The starting design is an 85-residue minibinder that rests a strand, a helix and nearby loops against a DUF1249 domain-containing protein from Plasticicumulans. None of the binders here has been made or tested, so every structure and every effect on binding is a prediction.

Target sequence (possibly one domain of the protein): MKPWLAACHVRGLDVRPGSFAGLMDSYERNYMQLRRLVPAMPPAATSWVSSAAGALDVHMTVRERFRFTSELDLTYRFIDGGQRCWDEPGLRVRIYHDARQAEVMVARLRHWPVFELETELVEQQLRLRSHVNRFLARWLGYCLYQGHGSWRPAAVQNS

Starting binder: MARRPRYRIESVRRNPSGSIVVRIRARPSAADDPDVDRHSIPDILIFNDAESVEAARRRLRRIRHPEARRALRLAIEIAEERLRR

Folding the sequences together gives this model.
């Protein structure tokens, strides 16, 4: 099992969903951790990399940046054979700056069966949303623990 | 102006668990103010108890976007009424 995935594991899909109040608390925690990880939001349509000793690089793309909201992608990136890569956990996060909350819009984890939160067919919306936002909280905490938060432009290679 | 609001309540459903699910739809961005185009309240709000309503009211006090405030207030009012039943 990948160490980062084991550290971020959330037992959630087979337990009671909690409350929406609890979900909104997780949105607030995710906002605060994102403020630590990304203290200055870069311009929209830019890509960045954070490196920390002994840790996987974290890749960020700022998709949108508006007065009250931002939307960004965060992930590890894996290179196979030097040519191919895939992204995992492939998180898209919307940040509500005025509400001081952040929520997961998309999460792509290859070993989990359901992470397309954009679908409207999921009957257990509260449970699923709670699960992925708790995953985000643990993953952000893991990234911060590893020392991430110093960003360079993604066009910088072999530095 | 009396045009369609930027955000509207698209649906209100009661889950089998008794939770009230309010779906909010934002109009697509157009020639409107792009500074506020993507600011939205969550597109799905789930009210499963009085604490959920209170958490949403805390959010309502913080947010600055006037049309998002209006939509959130309406969603809370609808959810409170449905939860009383």
């Amino acid at each position: 099992m990948k160490p980062w995935l084991a550290a971020c594991h959330v037992r959630g899909l087979d337990v009671r969903p909690g409350s929406f109040a609890g979900l909104m608390d997780s949105y607030e925690r995710n906002y605060m951790q994102l403020r630590r990880l990304v203290p200055a939001m870069p311009p929209a349509a830019t890509s960045w990399v954070s490196s920390a000793a002994g840790a996987l690089d974290v890749h960020m793309t700022v998709r949108e940046r508006f007065r009250f909201t931002s939307e960004l992608d965060l992930t590890y990136r894996f290179i196979d054979g030097g040519q191919r890569c895939w992204d995992e956990p492939g998180l898209r996060v919307r940040i509500y700056h005025d509400a001081r909350q952040a929520e997961v819009m998309v999460a792509r984890l290859r070993h989990w069966p359901v992470f397309e939160l954009e679908t409207e067919l999921v009957e257990q919306q509260l449970r699923l949303r709670s699960h992925v936002n708790r995953f985000l909280a643990r993953w952000l905490g893991y990234c911060l623990y590893q020392g991430h938060g110093s960003w360079r432009p993604a066009a910088v290679q072999n530095s | 102006m009396a045009r369609r609001p930027r955000y509207r309540i698209e649906s209100v459903r009661r889950n089998p668990s008794g939770s009230i699910v309010v779906r909010i739809r934002a109009r697509p961005s157009a020639a409107d103010d792009p500074d506020v185009d993507r600011h939205s309240i969550p597109d799905i709000l789930i009210f499963n108890d009085a604490e959920s309503v209170e958490a949403a009211r805390r959010r309502l006090r913080r947010i600055r976007h006037p049309e998002a405030r209006r939509a959130l207030r309406l969603a809370i009012e609808i959810a409170e009424e449905r939860l009383r039943r």

The binder's third strand lies against the target's Phe20 and Leu126. Its first helix crosses the target's Ala21 and Met24 and extends arginines to the acidic Asp25 and Glu28 beside them. Binder loops reach the target's Phe66, Phe68 and Asp98. Each round edits the baseline, meaning the best design so far.

## Round 1: L45Y, N48R

Q: The binder's strand residue Leu45 touches target Phe20, while its loop residue Asn48 meets target Ser19 and hydrogen-bonds to the Phe20 backbone. Is L45Y with N48R a gain or a loss?

A: A large predicted loss, with no reliable docking. The bulkier side chains may crowd this spot, though their effects can't be separated.

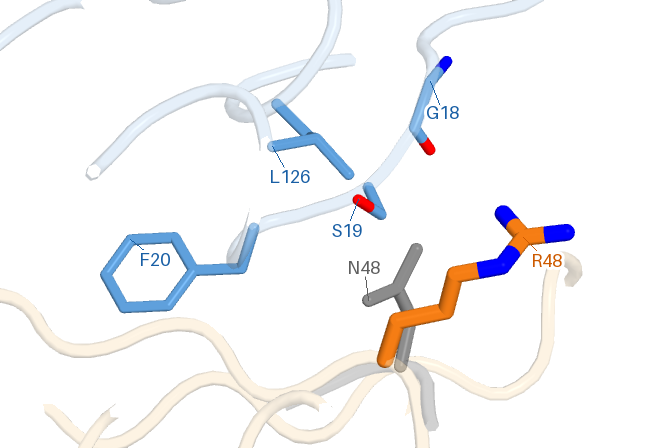
N48R laid onto the earlier pose, with the old side chain gray, the new one orange and target residues, including Ser19 and Phe20, blue. Throughout, dashed lines are the polar contacts of just the one model drawn; a bond that most other predictions lack is treated as absent in the text.

## Round 2: H65D

Q: The binder's loop residue His65 leans on target Phe68. Is H65D affinity-enhancing, affinity-reducing or neutral?

A: Affinity-enhancing, by prediction, and it becomes the baseline. Asp65 still touches Phe68, so the contacts don't explain the gain.

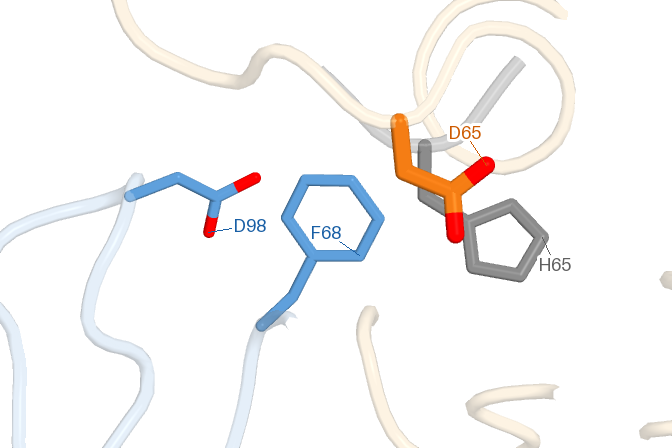
H65D beside target Phe68 and Asp98.

## Round 3: D49S, E51D, I63K

Q: In the binder's loops, Asp49 grazes target Ser19 and Ile63 rests on target Asp98 and Ala99. Its helix residue Glu51 touches target Ala21. Would D49S, E51D and I63K be expected to raise or lower binding?

A: Lower it sharply, most likely. No dependable pose emerges. Putting a charge where isoleucine packs may be costly, but any of the three replacements could contribute.

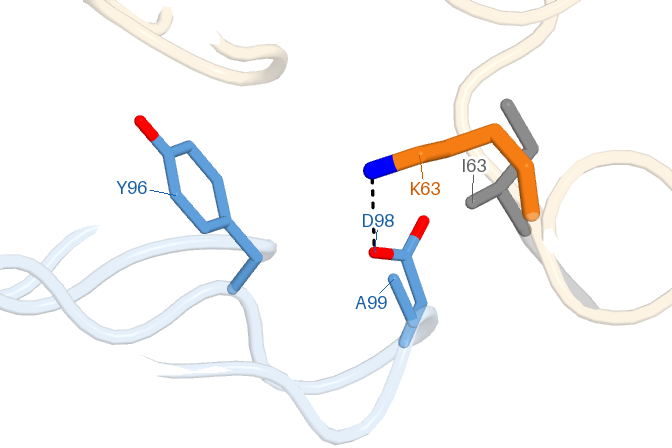
I63K near target Tyr96, Asp98 and Ala99.

## Round 4: I46F, E51D, A56P

Q: The binder's strand residue Ile46 nestles among target Phe20, Val122 and Leu126. On its helix, Glu51 meets target Ala21 and Ala56 brushes target Met24. Do I46F, E51D and A56P improve the fit?

A: No, predicted binding is far worse. Phe46 touches target Phe20, Leu23 and Leu126, but Asp51 and Pro56 make no lasting contact. Binder Arg62 picks up target Arg100, while binder Asn48 and Ala55 slip off target Ser19 and Ala21. Proline lacks the backbone hydrogen a helix relies on, making it a plausible culprit.

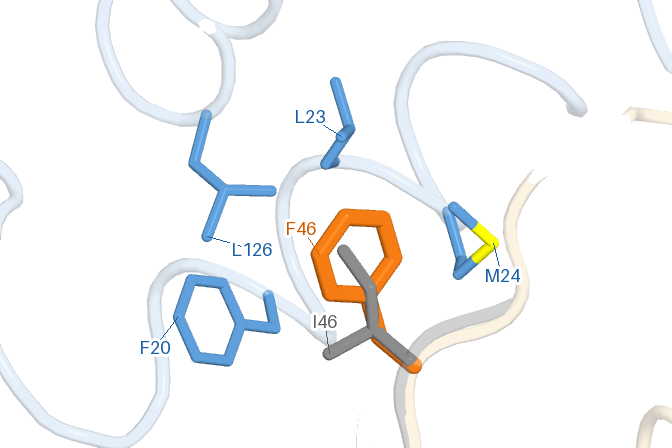
I46F among target Phe20, Leu23 and Leu126, with the old binder laid onto the new pose.

## Round 5: A55S, R59V, D65M

Q: On the binder's helix, Ala55 touches target Ala21 and Met24, and Arg59 spans target Met24, Tyr96 and Ala99 and hydrogen-bonds to Gln101. Binder Asp65 meets target Phe68. Do A55S, R59V and D65M amount to a gain or a loss?

A: A predicted loss. Ser55 and Met65 keep the old contacts, but Val59 reaches only Ala99. Binder His39 gains a backbone hydrogen bond to target Thr69, binder Arg62 meets target Arg100, and binder Asp43 nears the like-charged target Glu103. Valine is probably too short to do arginine's job.

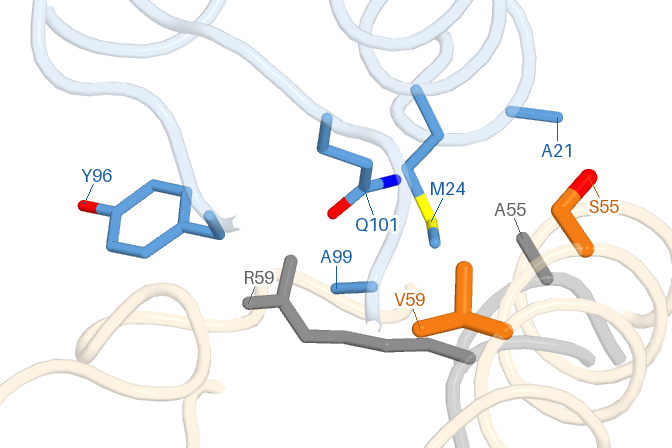
R59V and A55S with target Ala21, Met24, Tyr96, Ala99 and Gln101.

## Round 6: I46F, D65E

Q: Binder Ile46 contacts target Phe20, Val122 and Leu126, and binder Asp65 contacts target Phe68. How should I46F with D65E be categorised?

A: About affinity-neutral in the model, so the baseline stays. Phe46 trades Val122 for target Gln125, and Glu65 keeps Phe68. Binder Ile44 gains target Arg129 as binder Asn48 leaves target Ser19. Phenylalanine seems tolerated, which points to the helix replacements as the trouble in round 4.

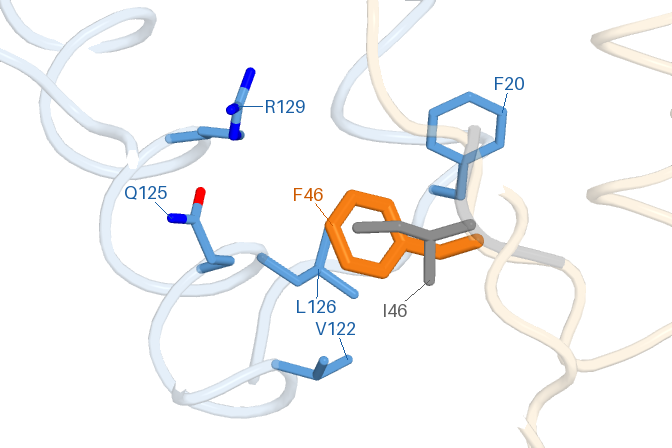
I46F with target Phe20, Val122, Gln125 and Leu126.

## Round 7: N48V

Q: Binder Asn48 sits against target Ser19 and bonds to the backbone of target Phe20. Would N48V alone raise or lower binding?

A: It is expected to lower it greatly, leaving no convincing pose. Valine's side chain cannot hydrogen-bond, which suggests that this bond anchors the loop. Arginine in round 1 may have been too long to recreate it.

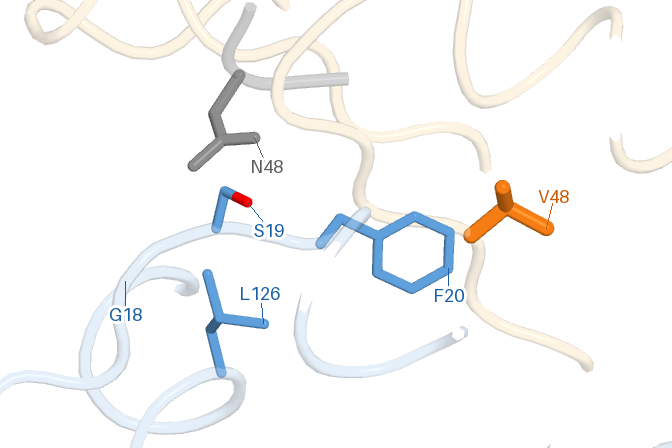
N48V laid onto the earlier pose, beside target Ser19 and Phe20.

## Round 8: P34V, I46K, R64Q

Q: In the binder's loops, Pro34 skims target Phe66, and Arg64 lies against target Phe68 and Asp98, with a backbone hydrogen bond to the latter. Binder Ile46 occupies the patch around target Leu126. Do P34V, I46K and R64Q improve complementarity?

A: No, modelled binding is much worse, and the binder's placement becomes uncertain. Pushing a charged lysine into a hydrophobic patch is a likely cause, though it isn't tested alone.

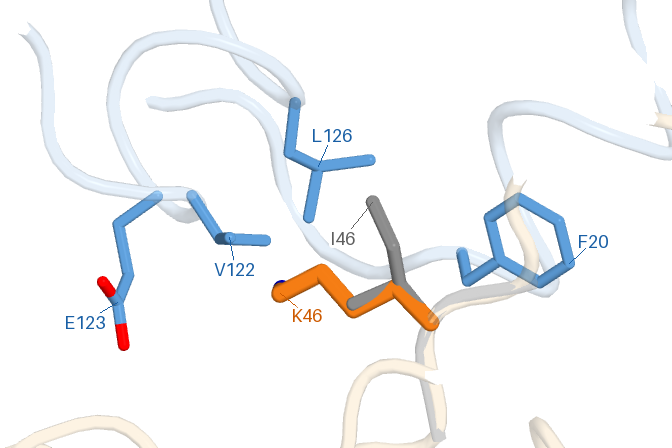
I46K laid onto the earlier pose, among target Phe20, Val122 and Leu126.

## Round 9: N15Q, S40E

Q: Asn15, on the binder's first strand, hydrogen-bonds to target Glu123. The binder's loop residue Ser40 lightly contacts target Phe68, Thr69 and Tyr96. Is N15Q with S40E a gain or a loss?

A: A heavy predicted loss, without a trustworthy pose. The longer glutamine might misplace the hydrogen bond, or glutamate might not fit where serine does.

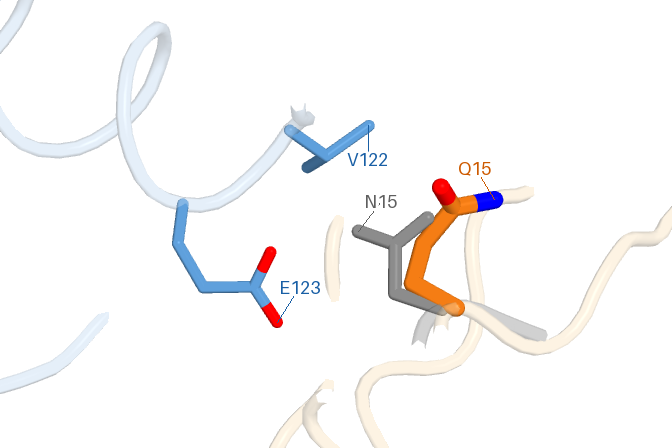
N15Q laid onto the earlier pose, near target Val122 and Glu123.

## Round 10: V21I, P34L, E51F

Q: Val21, on the binder's second strand, touches target Val122. Binder Pro34 grazes target Phe66, and binder Glu51 meets target Ala21. Are V21I, P34L and E51F together enhancing, reducing or neutral?

A: Strongly affinity-reducing, as computed. The binder finds no clear position. Added bulk may be responsible, but the contacts single out no cause.

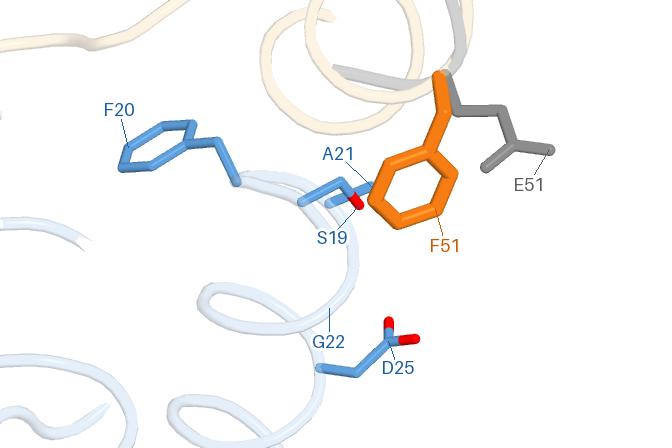
E51F laid onto the earlier pose, near target Ser19, Ala21 and Asp25.

## Round 11: H39E, D49S, I63F

Q: In the baseline, the binder's loop residue His39 touches and hydrogen-bonds to target Arg94. Binder Asp49 brushes target Ser19, and binder Ile63 meets target Asp98 and Ala99. Which way would H39E, D49S and I63F move binding?

A: Far down, by prediction, with no reliable pose. Glu39 may be repelled by the target's nearby Glu64 and Glu71. However, positions 49 and 63 also change in round 3, so both remain suspects.

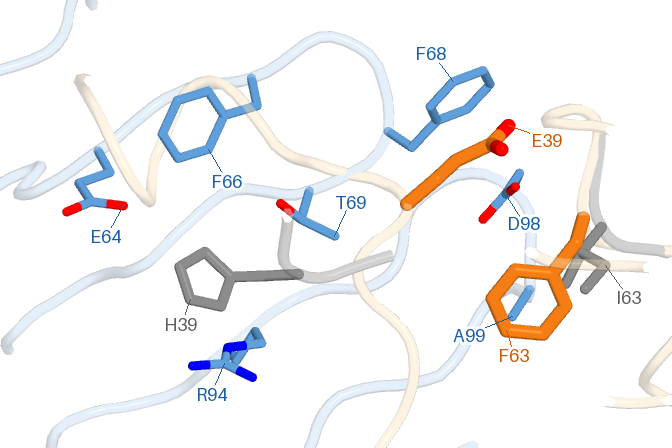
H39E and I63F laid onto the earlier pose, with target Glu64, Arg94, Asp98 and Ala99.

## Round 12: D32G, R64L

Q: The binder's loop residue Asp32 has no consistent target contact, while its Arg64 lies against target Phe68 and Asp98. Do D32G and R64L improve the fit?

A: Yes, predicted binding improves, and both join the baseline. Leu64 keeps the packing and the backbone hydrogen bond to Asp98, while Gly32 still has no partner. Leucine may suit the aromatic Phe68 better than a charged side chain does, although glycine could also help by relaxing its loop.

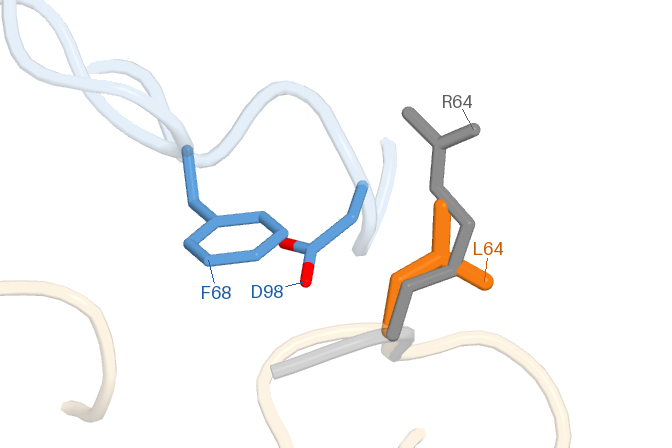
R64L against target Phe68 and Asp98.

## Round 13: H39K, F47L, S52D

Q: Binder His39 now rests on target Phe66 and Arg94. The binder's strand residue Phe47 makes no lasting target contact, and its helix residue Ser52 touches target Phe20. Do H39K, F47L and S52D bring a gain or a loss?

A: A predicted gain, and all three are carried forward. Lys39 keeps the packing and forms salt bridges with target Glu64 and Glu71, which may offset its closeness to the positive Arg94. Leu47 reaches Phe20, and Asp52 adds hydrogen bonds to the backbone of target Phe20 and Ala21. Aspartate generally suits the exposed amides at the start of a helix.

Elsewhere, binder Arg59 shifts its packing from target Met24 to Gln101, and binder Pro42 and Ile46 release target Tyr96 and Phe20, respectively. This round alone can't divide the credit.

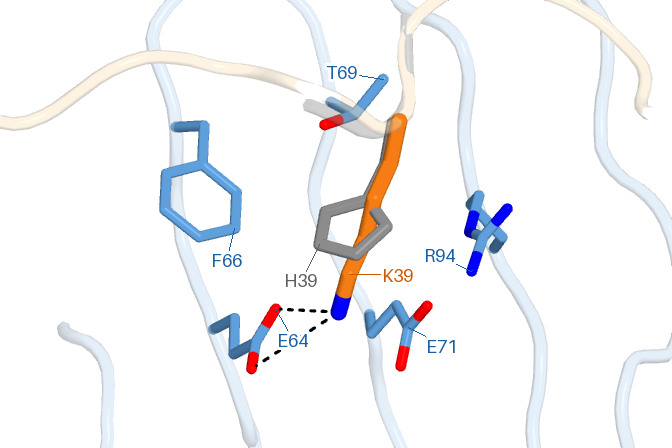
H39K with target Glu64, Phe66, Glu71 and Arg94.

## Round 14: I44L

Q: The binder's strand residue Ile44 only just reaches target Phe20 and Arg129. Is I44L enhancing, reducing or neutral?

A: Roughly neutral for predicted affinity, so it isn't kept. Leu44 settles against target Thr119 and Val122. Binder Asp43 also meets Thr119, and binder Arg23 bonds to that residue's backbone and pairs with target Glu120. But binder Lys39 loses its bridge to target Glu64, and binder Asp52 its bond to target Phe20, so the changes may cancel.

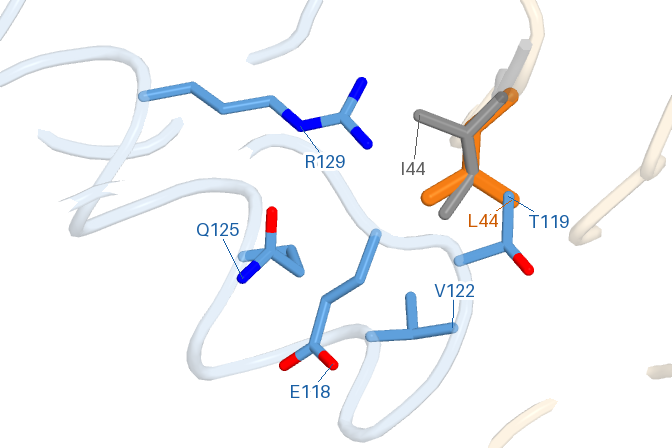
I44L near target Thr119, Val122 and Arg129.

## Round 15: L47F

Q: Binder Leu47 sits against target Phe20. Would L47F, restoring the original residue, raise or lower binding?

A: Lower it substantially, the model predicts, so leucine stays. Phe47 has no stable target contact, and binder Lys39 loses its bridges to target Glu64 and Glu71, although binder Asp65 gains a backbone hydrogen bond to target Asp98. This isolates Leu47 as important in the baseline, perhaps because the larger ring alters how the whole binder sits.

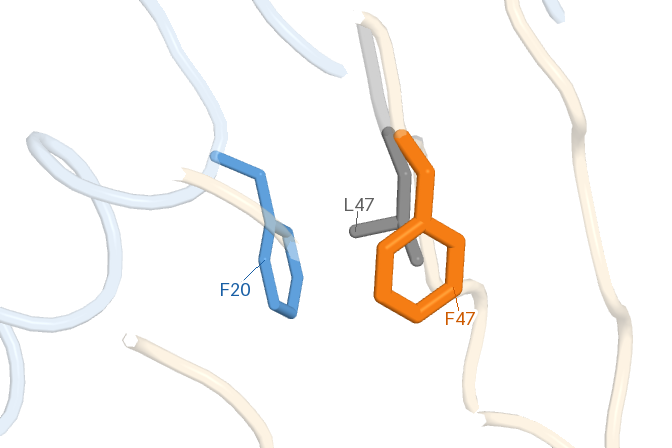
L47F beside target Phe20.

## What this target wants

The best design comes from round 13. It carries D32G, H39K, F47L, S52D, R64L and H65D, and is predicted to bind far better than the start.

Final binder: MARRPRYRIESVRRNPSGSIVVRIRARPSAAGDPDVDRKSIPDILILNDAEDVEAARRRLRRILDPEARRALRLAIEIAEERLRR

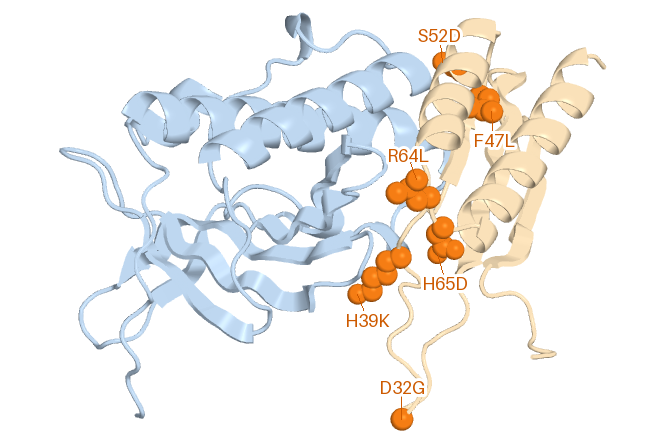
The final complex, with the target pale blue, the binder pale orange and side chains that differ from the start as orange spheres.

The predictions favor a hydrophobic strand at binder positions 45 to 47, covering target Phe20 and Leu126. Leucine is clearly preferred to phenylalanine at 47, while 46 appears to accept isoleucine or phenylalanine. They also favor a short polar partner for the backbone around target Phe20, a role filled by binder Asn48 early on and Asp52 in the final design.

Along the binder's helix, Arg58 and Arg62 pair with the target's acidic patch at Asp25 and Glu28, and the long Arg59 reaches target Tyr96 and Gln101. In the binder's loops, the favored design has lysine at 39 facing target Glu64 and Glu71, with leucine at 64 and an acidic residue at 65 against target Phe68.

The clearest things to avoid in the binder are valine at 48 and phenylalanine at 47. Less certainly, because each comes with other replacements, the predictions disfavor lysine at 46, glutamate at 39, a short side chain at 59, replacing Ile63, and proline within the contact helix.